Minibinder design against a bacterial FinO-like protein

The site on this bacterial fertility inhibition FinO-like protein combined a β-strand, in which hydrophobic and polar side chains alternated, with neighbouring loops that carried both kinds of charge. A binder had to satisfy the strand's backbone hydrogen bonds while fitting its own side chains to this mixed surface.

Target sequence: MPKTLGKLEVNIKINELPNWVESIKNSRQQFYINADGQIVRMKVRNKTWQKLLQANEKYPEWVASITGKMGHHIKNGFELLEPAIQVYEKNSKEANAS

Starting minibinder, 87 residues: NNLVNATEMQLIPTFLMKDGSPPVRITISKPPNVKEASLKEYLKIMKELETITSLKDMKKKVKELQKEAKEHNLVIEFKELSEEELQ

The predicted pose of the binder on its target:
Amino acid sequence: MPKTLGKLEVNIKINELPNWVESIKNSRQQFYINADGQIVRMKVRNKTWQKLLQANEKYPEWVASITGKMGHHIKNGFELLEPAIQVYEKNSKEANAS
Amino acid sequence: NNLVNATEMQLIPTFLMKDGSPPVRITISKPPNVKEASLKEYLKIMKELETITSLKDMKKKVKELQKEAKEHNLVIEFKELSEEELQ
């Protein structure tokens, strides 16, 4: 009997656009995020990528919450499967200064 | 390497118990005001929890880890899943 139920669910937040994106087949965009030294690769629909672009253009500060499942290993990281992205505007008072 | 950095990361495993209890969902996250946490620390916690086979022992271990987690700038949340949540 497996010790965990299903694949590991992962949630990641970013507040900047990926600095490099690759168009791939089936109207998808592929990009990479550094999550605490792990490289996380994901493939999203172009509509989802466009939502990120629009948020970055429209809002001075924004957050994208990305939820998916930990997939197969890649060099220094993993693929995030079934990424679902929710984007929202962040006001300056919610950001805790570092 | 100029990759965008994640500002937050959570690992949300669901563990099966061997004592007939419902599965347990655990959320391992970094507080918003902490700039860095190691994925290695998240995975170490998951590995320790994978050895637990009963709900009683899981509750005890999670409480111990919650106290220890503030030294690693991590937050651990615990939830017993109902049969309805398992569908």

In the starting design, the binder's first strand paired with the target around Glu9, Asn11 and Lys13, and its N-terminal loop lay against the target's Tyr32 to Ala35. Each variant was made from the working design, the best up to that point, and compared with it. All structures, and all gains, losses and ties, were computational estimates rather than measurements.

1. With I12V, the modelled complex seemed about as tightly bound as before. Ile12, in the binder's first strand, formed backbone hydrogen bonding with the target's Glu9 and packed against it, and valine did the same. Both side chains are β-branched and suit a strand, so isoleucine's extra carbon apparently added little. The working design kept Ile12.

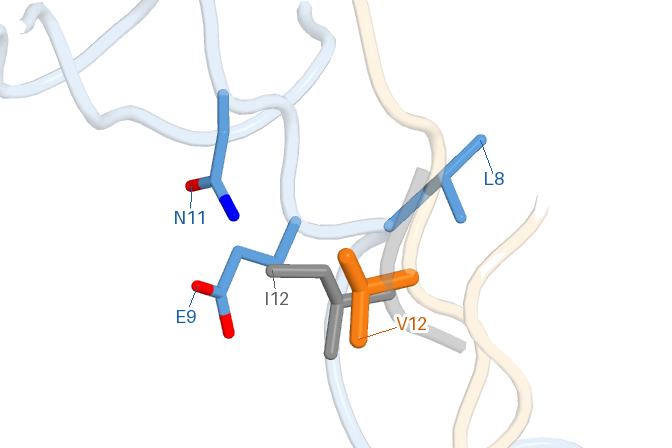
I12V beside target Leu8, Glu9 and Asn11, with the old side chain in gray, the new one in orange and target residues in blue. The close-ups each come from a single predicted structure, whose polar contacts are dashed; only those that persist from model to model count as bonds in the text.

2. L11N likely made the binder much looser, according to the prediction. The binder's Leu11 had packed from the same strand against the target's Val10, whereas the asparagine variant could not be placed reliably on the target. A polar amide is a poor match for a hydrophobic neighbour, and asparagine is also less comfortable in a strand; either could have contributed. Leu11 was retained.

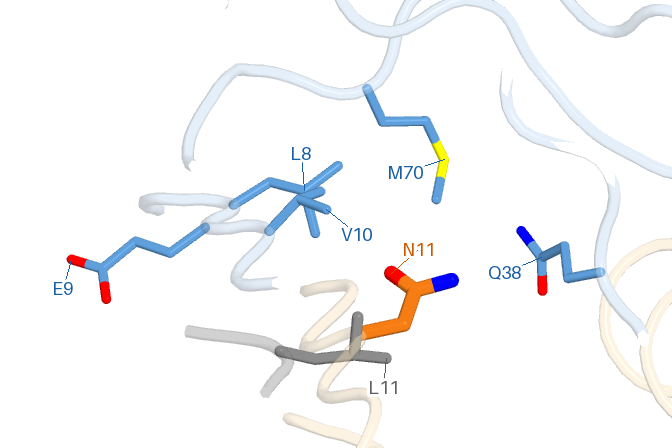
L11N with target Leu8, Glu9, Val10, Gln38 and Met70.

3. After P13I, predicted affinity roughly held. Pro13, further along the binder's strand, had rested on the target's Leu8. Isoleucine only grazed Lys7 and Leu8, while the binder's Met9 picked up a contact with the target's Val10. Neither proline's ring nor its close packing seemed essential, and the substitution was not adopted.

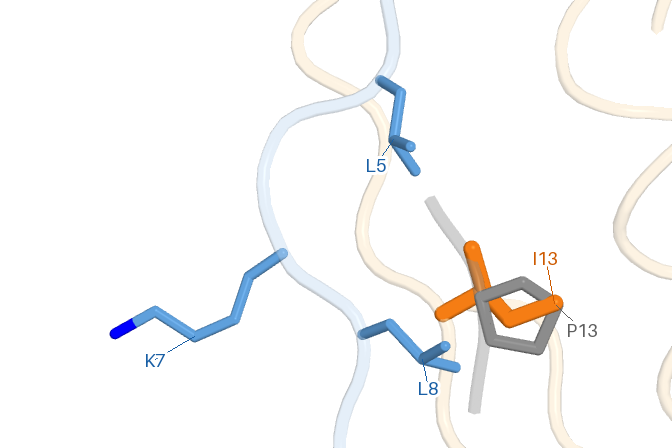
P13I near target Leu5, Lys7 and Leu8.

4. With M9F, the complex was predicted to be more tightly bound. Met9, in the binder's strand, had packed only on the target's Ala35. Phenylalanine kept that contact and also reached Val10, Ile12 and Phe78, suggesting that a broad, rigid ring filled this hydrophobic patch better than a flexible chain. Nearby, the binder's Gln10 gained a hydrogen bond to the target's Asn11, and its Leu11 lost contact with Val10. M9F entered the working design.

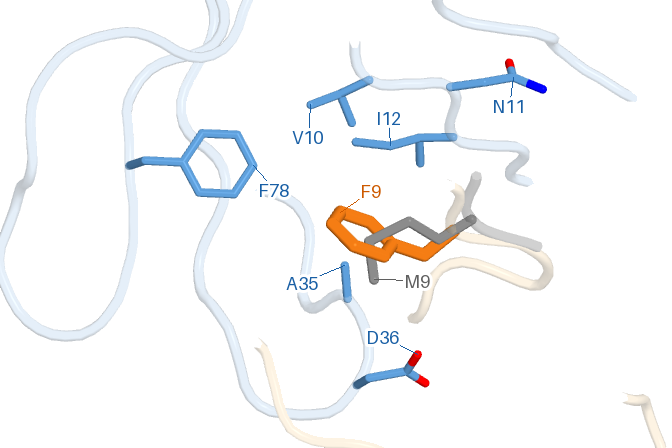
M9F among target Val10, Asn11, Ile12, Ala35, Asp36 and Phe78.

5. Q10E left the binder neither tighter nor looser in the model. Like Gln10, glutamate at this strand position hydrogen-bonded to the target's Asn11 through both backbone and side chain. The two residues have similar reach and both can accept a hydrogen bond, which probably explained the tie. A new salt bridge between the binder's Arg25 and the target's Glu9 brought no net gain, and Gln10 stayed.

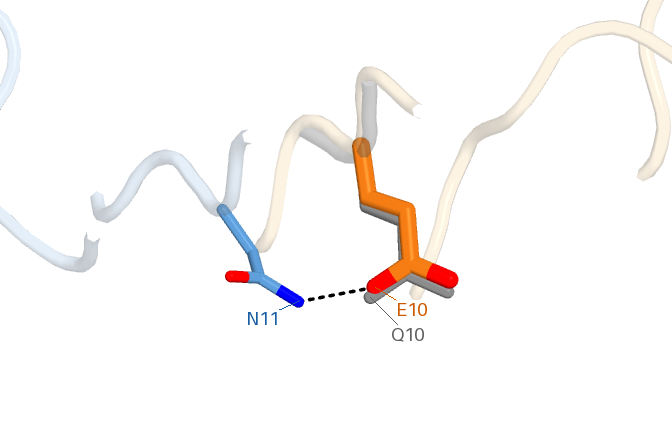
Q10E opposite target Asn11.

6. As a result of E8K, predicted affinity decreased. The binder's Glu8 had formed a salt bridge with the target's Lys13 across the paired strands. Lysine preserved the backbone bonding and packing but replaced the bridge with like charges side by side, the most plausible cause of the decline. Further along, the binder's Thr14 lost its backbone bonds to the target's Gly6 and Lys7. The variant was set aside.

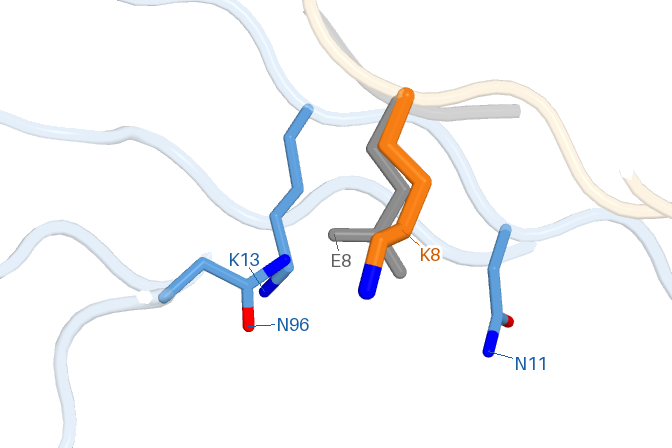
E8K with target Asn11, Lys13 and Asn96.

7. With Y42R, the computed complex seemed more tightly bound. Tyr42, on the binder's first helix, had made only marginal contact with Asp36 in a target loop. Arginine formed a salt bridge to it, and its long, positively charged side chain presumably suited the carboxylate better than a phenol did. The binder's Phe9 also came to pack on Asp36, and its Thr7 on the target's Asn15, although Gln10 lost its side-chain hydrogen bond to Asn11. Y42R was carried forward alongside M9F.

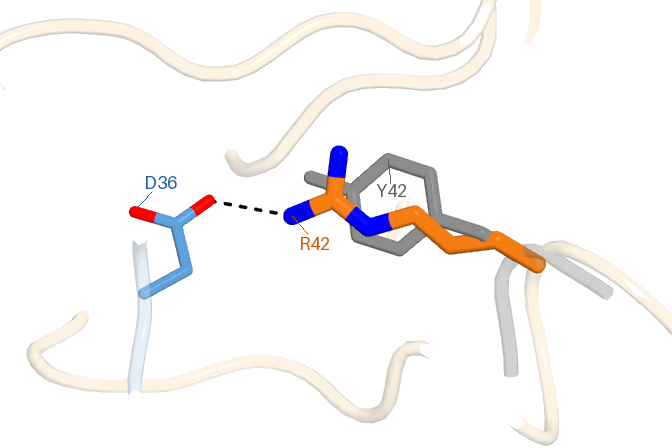
Y42R facing target Asp36.

8. Q10S was predicted to make the binder far looser. Serine kept the backbone bonding to the target's Asn11, which was by then Gln10's only contact, so local interactions did not explain the drop. Further along the strand, the binder's Thr14 switched its backbone pairing from the target's Gly6 and Lys7 to Leu5. Since glutamate had been tolerated, a longer side chain may have helped to keep the strand in place. Gln10 remained.

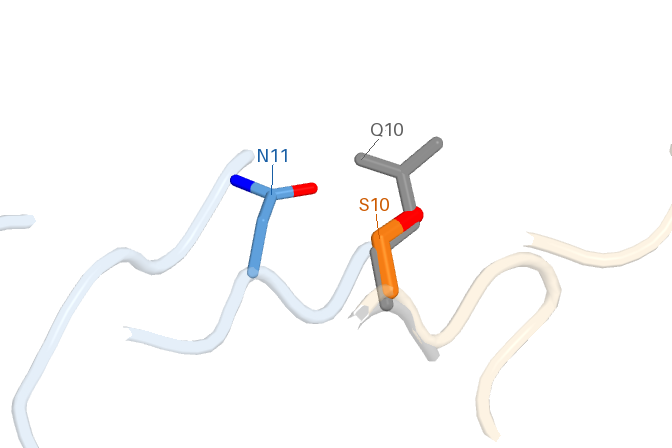
Q10S opposite target Asn11.

9. Following T7W, computed affinity fell. Thr7, at the start of the binder's strand, had hydrogen-bonded to the backbone of the target's Lys13 through both its main chain and its hydroxyl, and had packed on Asn15. Tryptophan spread across Lys13, Ile14, Asn15 and Val63 but gave up the side-chain hydrogen bond. The broader packing apparently did not make up for losing a small, well-placed polar group, and Thr7 was kept.

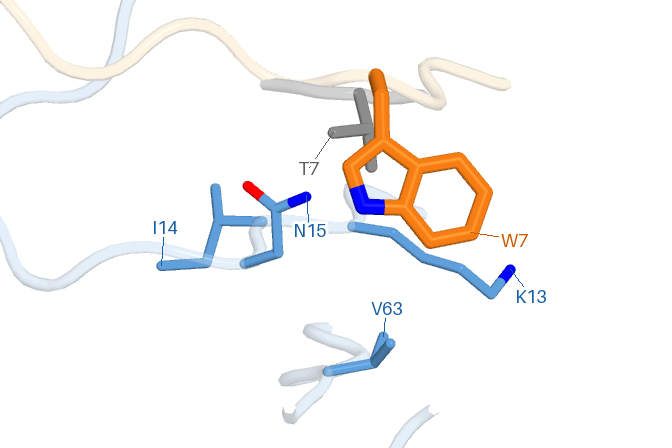
T7W against target Lys13, Ile14, Asn15 and Val63.

10. With A6V, the modelled complex seemed much more loosely bound. Ala6, in the loop leading into the binder's strand, bonded through its backbone to the target's Asn34 and packed on Ala35. Valine kept these contacts and added Ile12 and Ile33, but the binder's Val4 lost contact with the target's Ile33, and its Thr7 with Asn15. The branched side chain probably crowded a space sized for a methyl group and displaced its neighbours. The working design was unchanged.

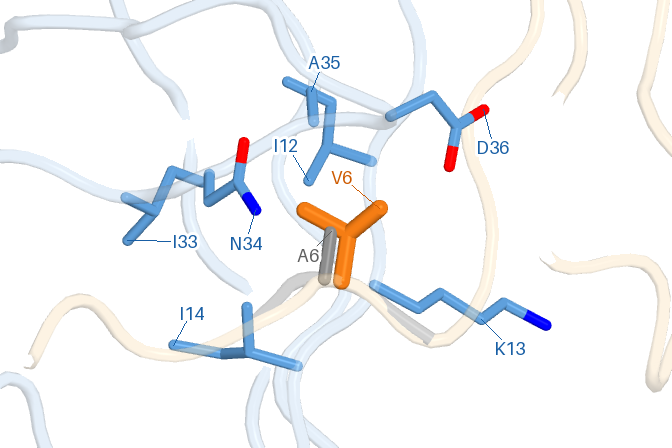
A6V among target Ile12, Lys13, Ile14, Ile33, Asn34, Ala35 and Asp36.

11. F15T likely made the binder a far looser one, as modelled. Phe15, at the far end of the binder's strand, had covered Thr4 and Leu5 in the target's N-terminal loop. No trustworthy binding arrangement emerged with threonine, so its contacts could not be assessed. A large hydrophobic side chain may have been needed to secure this end of the interface, and Phe15 was preserved.

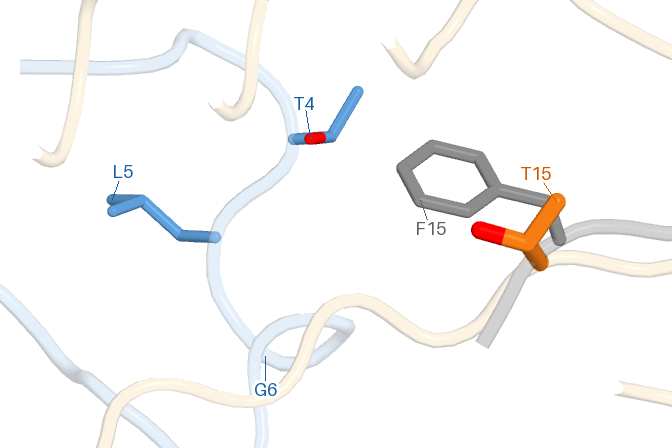
F15T near target Thr4, Leu5 and Gly6.

12. As a result of F9Y, expected affinity declined. The binder's Phe9 had packed on the target's Val10, Ile12, Ala35, Asp36 and Phe78. Tyrosine gained a hydrogen bond to Gln38 but lost Ile12 and Phe78, and the binder's helix residues Leu39 and Leu43 lost contact with the target's Phe78 and Met70, respectively. Accommodating the hydroxyl seemed to draw the ring away from the hydrophobic patch. The substitution was dropped.

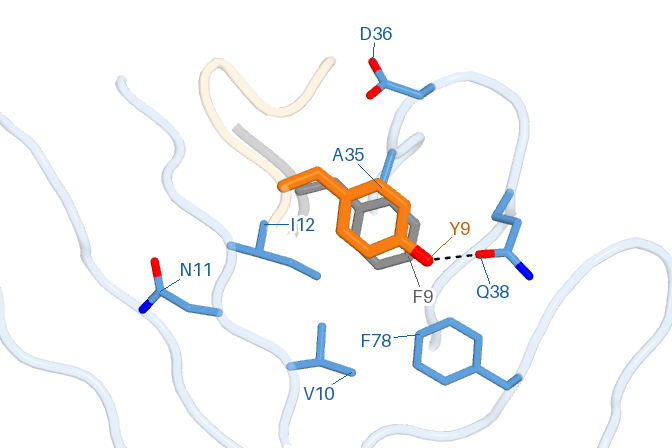
F9Y with target Val10, Asn11, Ile12, Ala35, Asp36, Gln38 and Phe78.

13. With F9I, the predicted complex seemed more loosely bound. Isoleucine retained the ring's contacts with the target's Val10, Ile12, Ala35 and Asp36 but did not reach Phe78, which also lost its contact with the binder's Leu39. Methionine and tyrosine had likewise missed Phe78, suggesting that reaching it with a nonpolar ring was what distinguished phenylalanine. Phe9 stayed in the working design.

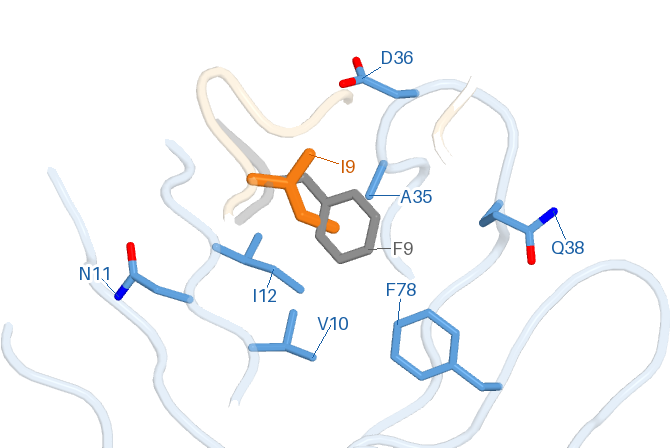
F9I with target Val10, Asn11, Ile12, Ala35, Asp36, Gln38 and Phe78.

14. P13M was expected to make the binder neither tighter nor looser. Methionine packed on the target's Leu8, as proline had, and also on Gly6. The binder's Thr14 lost its backbone bonds to Gly6 and Lys7 without a net penalty, so those bonds did not appear indispensable. Together with P13I, this suggested that the position accepted varied nonpolar side chains. Pro13 was left in place.

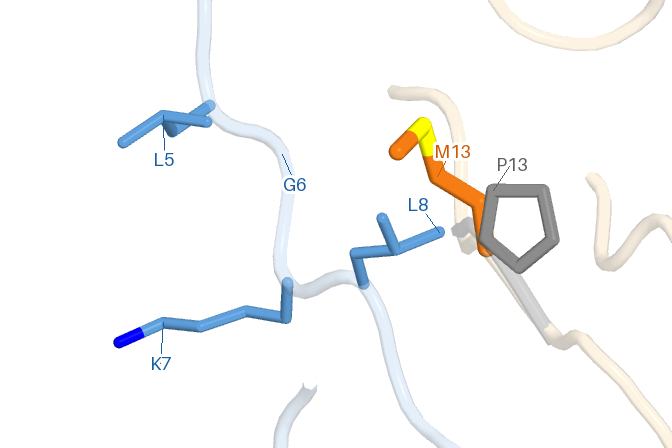
P13M beside target Leu5, Gly6, Lys7 and Leu8.

15. With A6R, predicted affinity fell sharply. Alanine had held the binder's loop close to the target's Asn34 and Ala35, but the arginine variant had no dependable placement on the target. Arginine is long and charged, whereas valine is compact and nonpolar, yet both fared badly. Their shared excess of bulk pointed to a lack of room, and Ala6 was retained.

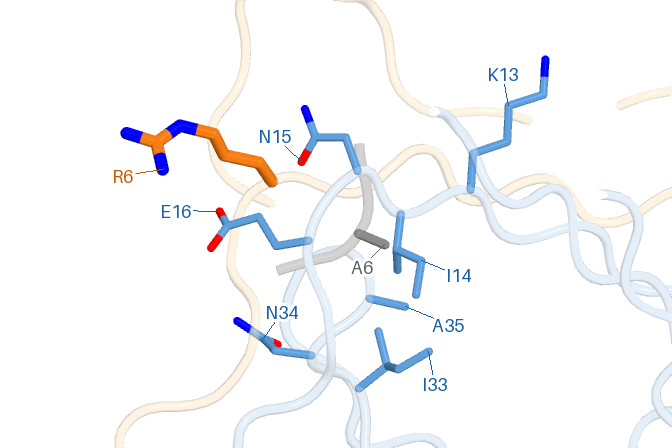
A6R laid onto the earlier design's pose, with target Lys13, Ile14, Asn15, Glu16, Ile33, Asn34 and Ala35.

16. With T53D, the complex seemed more loosely bound in the model. Thr53, in a loop after the binder's first helix, had only brushed the target's Met1 and Thr4. Aspartate formed a salt bridge with the target's Lys3, while the binder's Thr14 lost its backbone bonds to Gly6 and Lys7. P13M had tolerated that same loss, so the contacts did not fully explain the decline. The variant was not taken forward.

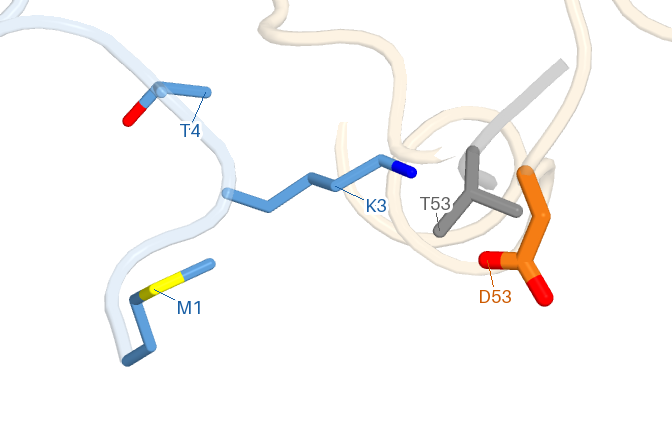
T53D near target Met1, Lys3 and Thr4.

17. E50F likely left the binder about as tight as the working design, by computation. Glu50, on the binder's first helix, had packed on the target's Lys3 and formed a salt bridge with it. Phenylalanine lost the bridge, packed on both Lys3 and Leu5, and preserved the backbone bonding to Thr4. Hydrophobic contact may have offset the lost charge pair, or that pair may have contributed little. Glu50 was kept.

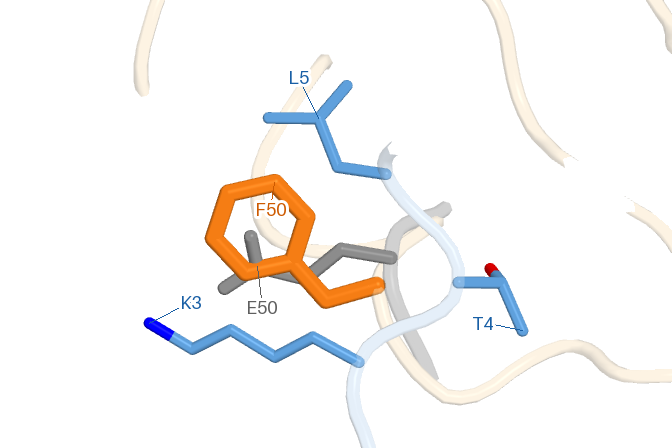
E50F with target Lys3, Thr4 and Leu5.

18. As a result of A37S, predicted affinity was essentially unchanged. Ala37, in the loop before the binder's first helix, had used its backbone to hydrogen-bond with the target's Asp36 and Gln38. Serine instead packed on Asp36 and bonded to its backbone through the hydroxyl, while the binder's Lys30 formed a salt bridge with Asp36. This looked like an even exchange of polar contacts, and Ala37 remained.

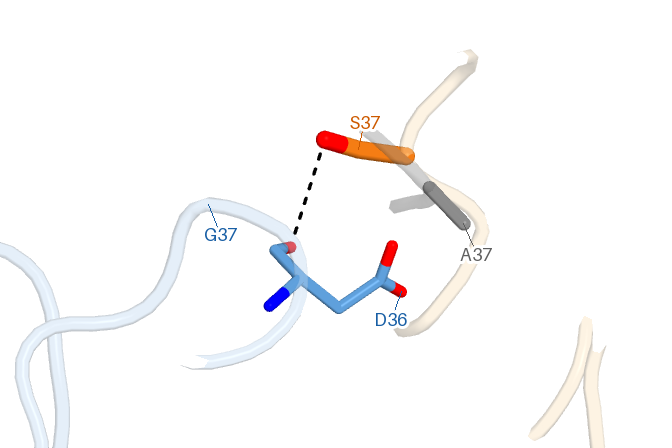
A37S beside target Asp36 and Gly37.

The best design overall carried M9F/Y42R. It was predicted to bind far more tightly than the starting design, with a confidently modelled interface.

Final sequence: NNLVNATEFQLIPTFLMKDGSPPVRITISKPPNVKEASLKERLKIMKELETITSLKDMKKKVKELQKEAKEHNLVIEFKELSEEELQ

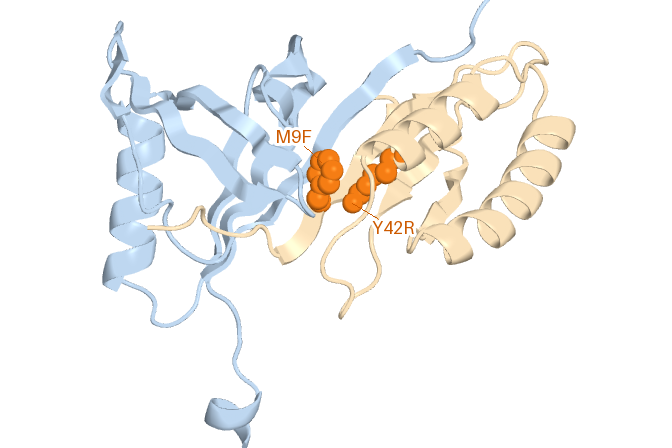
The whole final complex, with the target in pale blue, the binder in pale orange and the side chains changed by M9F/Y42R as orange spheres.

Taken together, the predictions favored a binder strand paired with the target's backbone and supported by well-fitted hydrophobic side chains. Binder position 9 did best with phenylalanine, which spanned the target's Val10, Ile12, Ala35 and Phe78. Leu11, which lay on the target's Leu8 in the final model, and Phe15, over its Thr4 and Leu5, also appeared to carry the interface, since a polar replacement at either was very costly.

Among the binder's polar positions, the predictions favored arginine at 42 against the target's Asp36, glutamate at 8 against its Lys13, and threonine at 7 for hydrogen bonding to the Lys13 backbone. Position 10 accepted glutamine or glutamate, while position 6 appeared to need a side chain as small as alanine. Positions 12, 13, 37 and 50 tolerated the substitutions tried without benefiting from them.

The predictions argued against added bulk at binder positions 6 and 7, a positive charge at 8, a hydroxyl-bearing ring or an aliphatic side chain at 9, serine at 10 and aspartate at 53. Extra packing or a new salt bridge was not enough in itself; the favored substitutions matched the local target chemistry while leaving the strand pairing intact.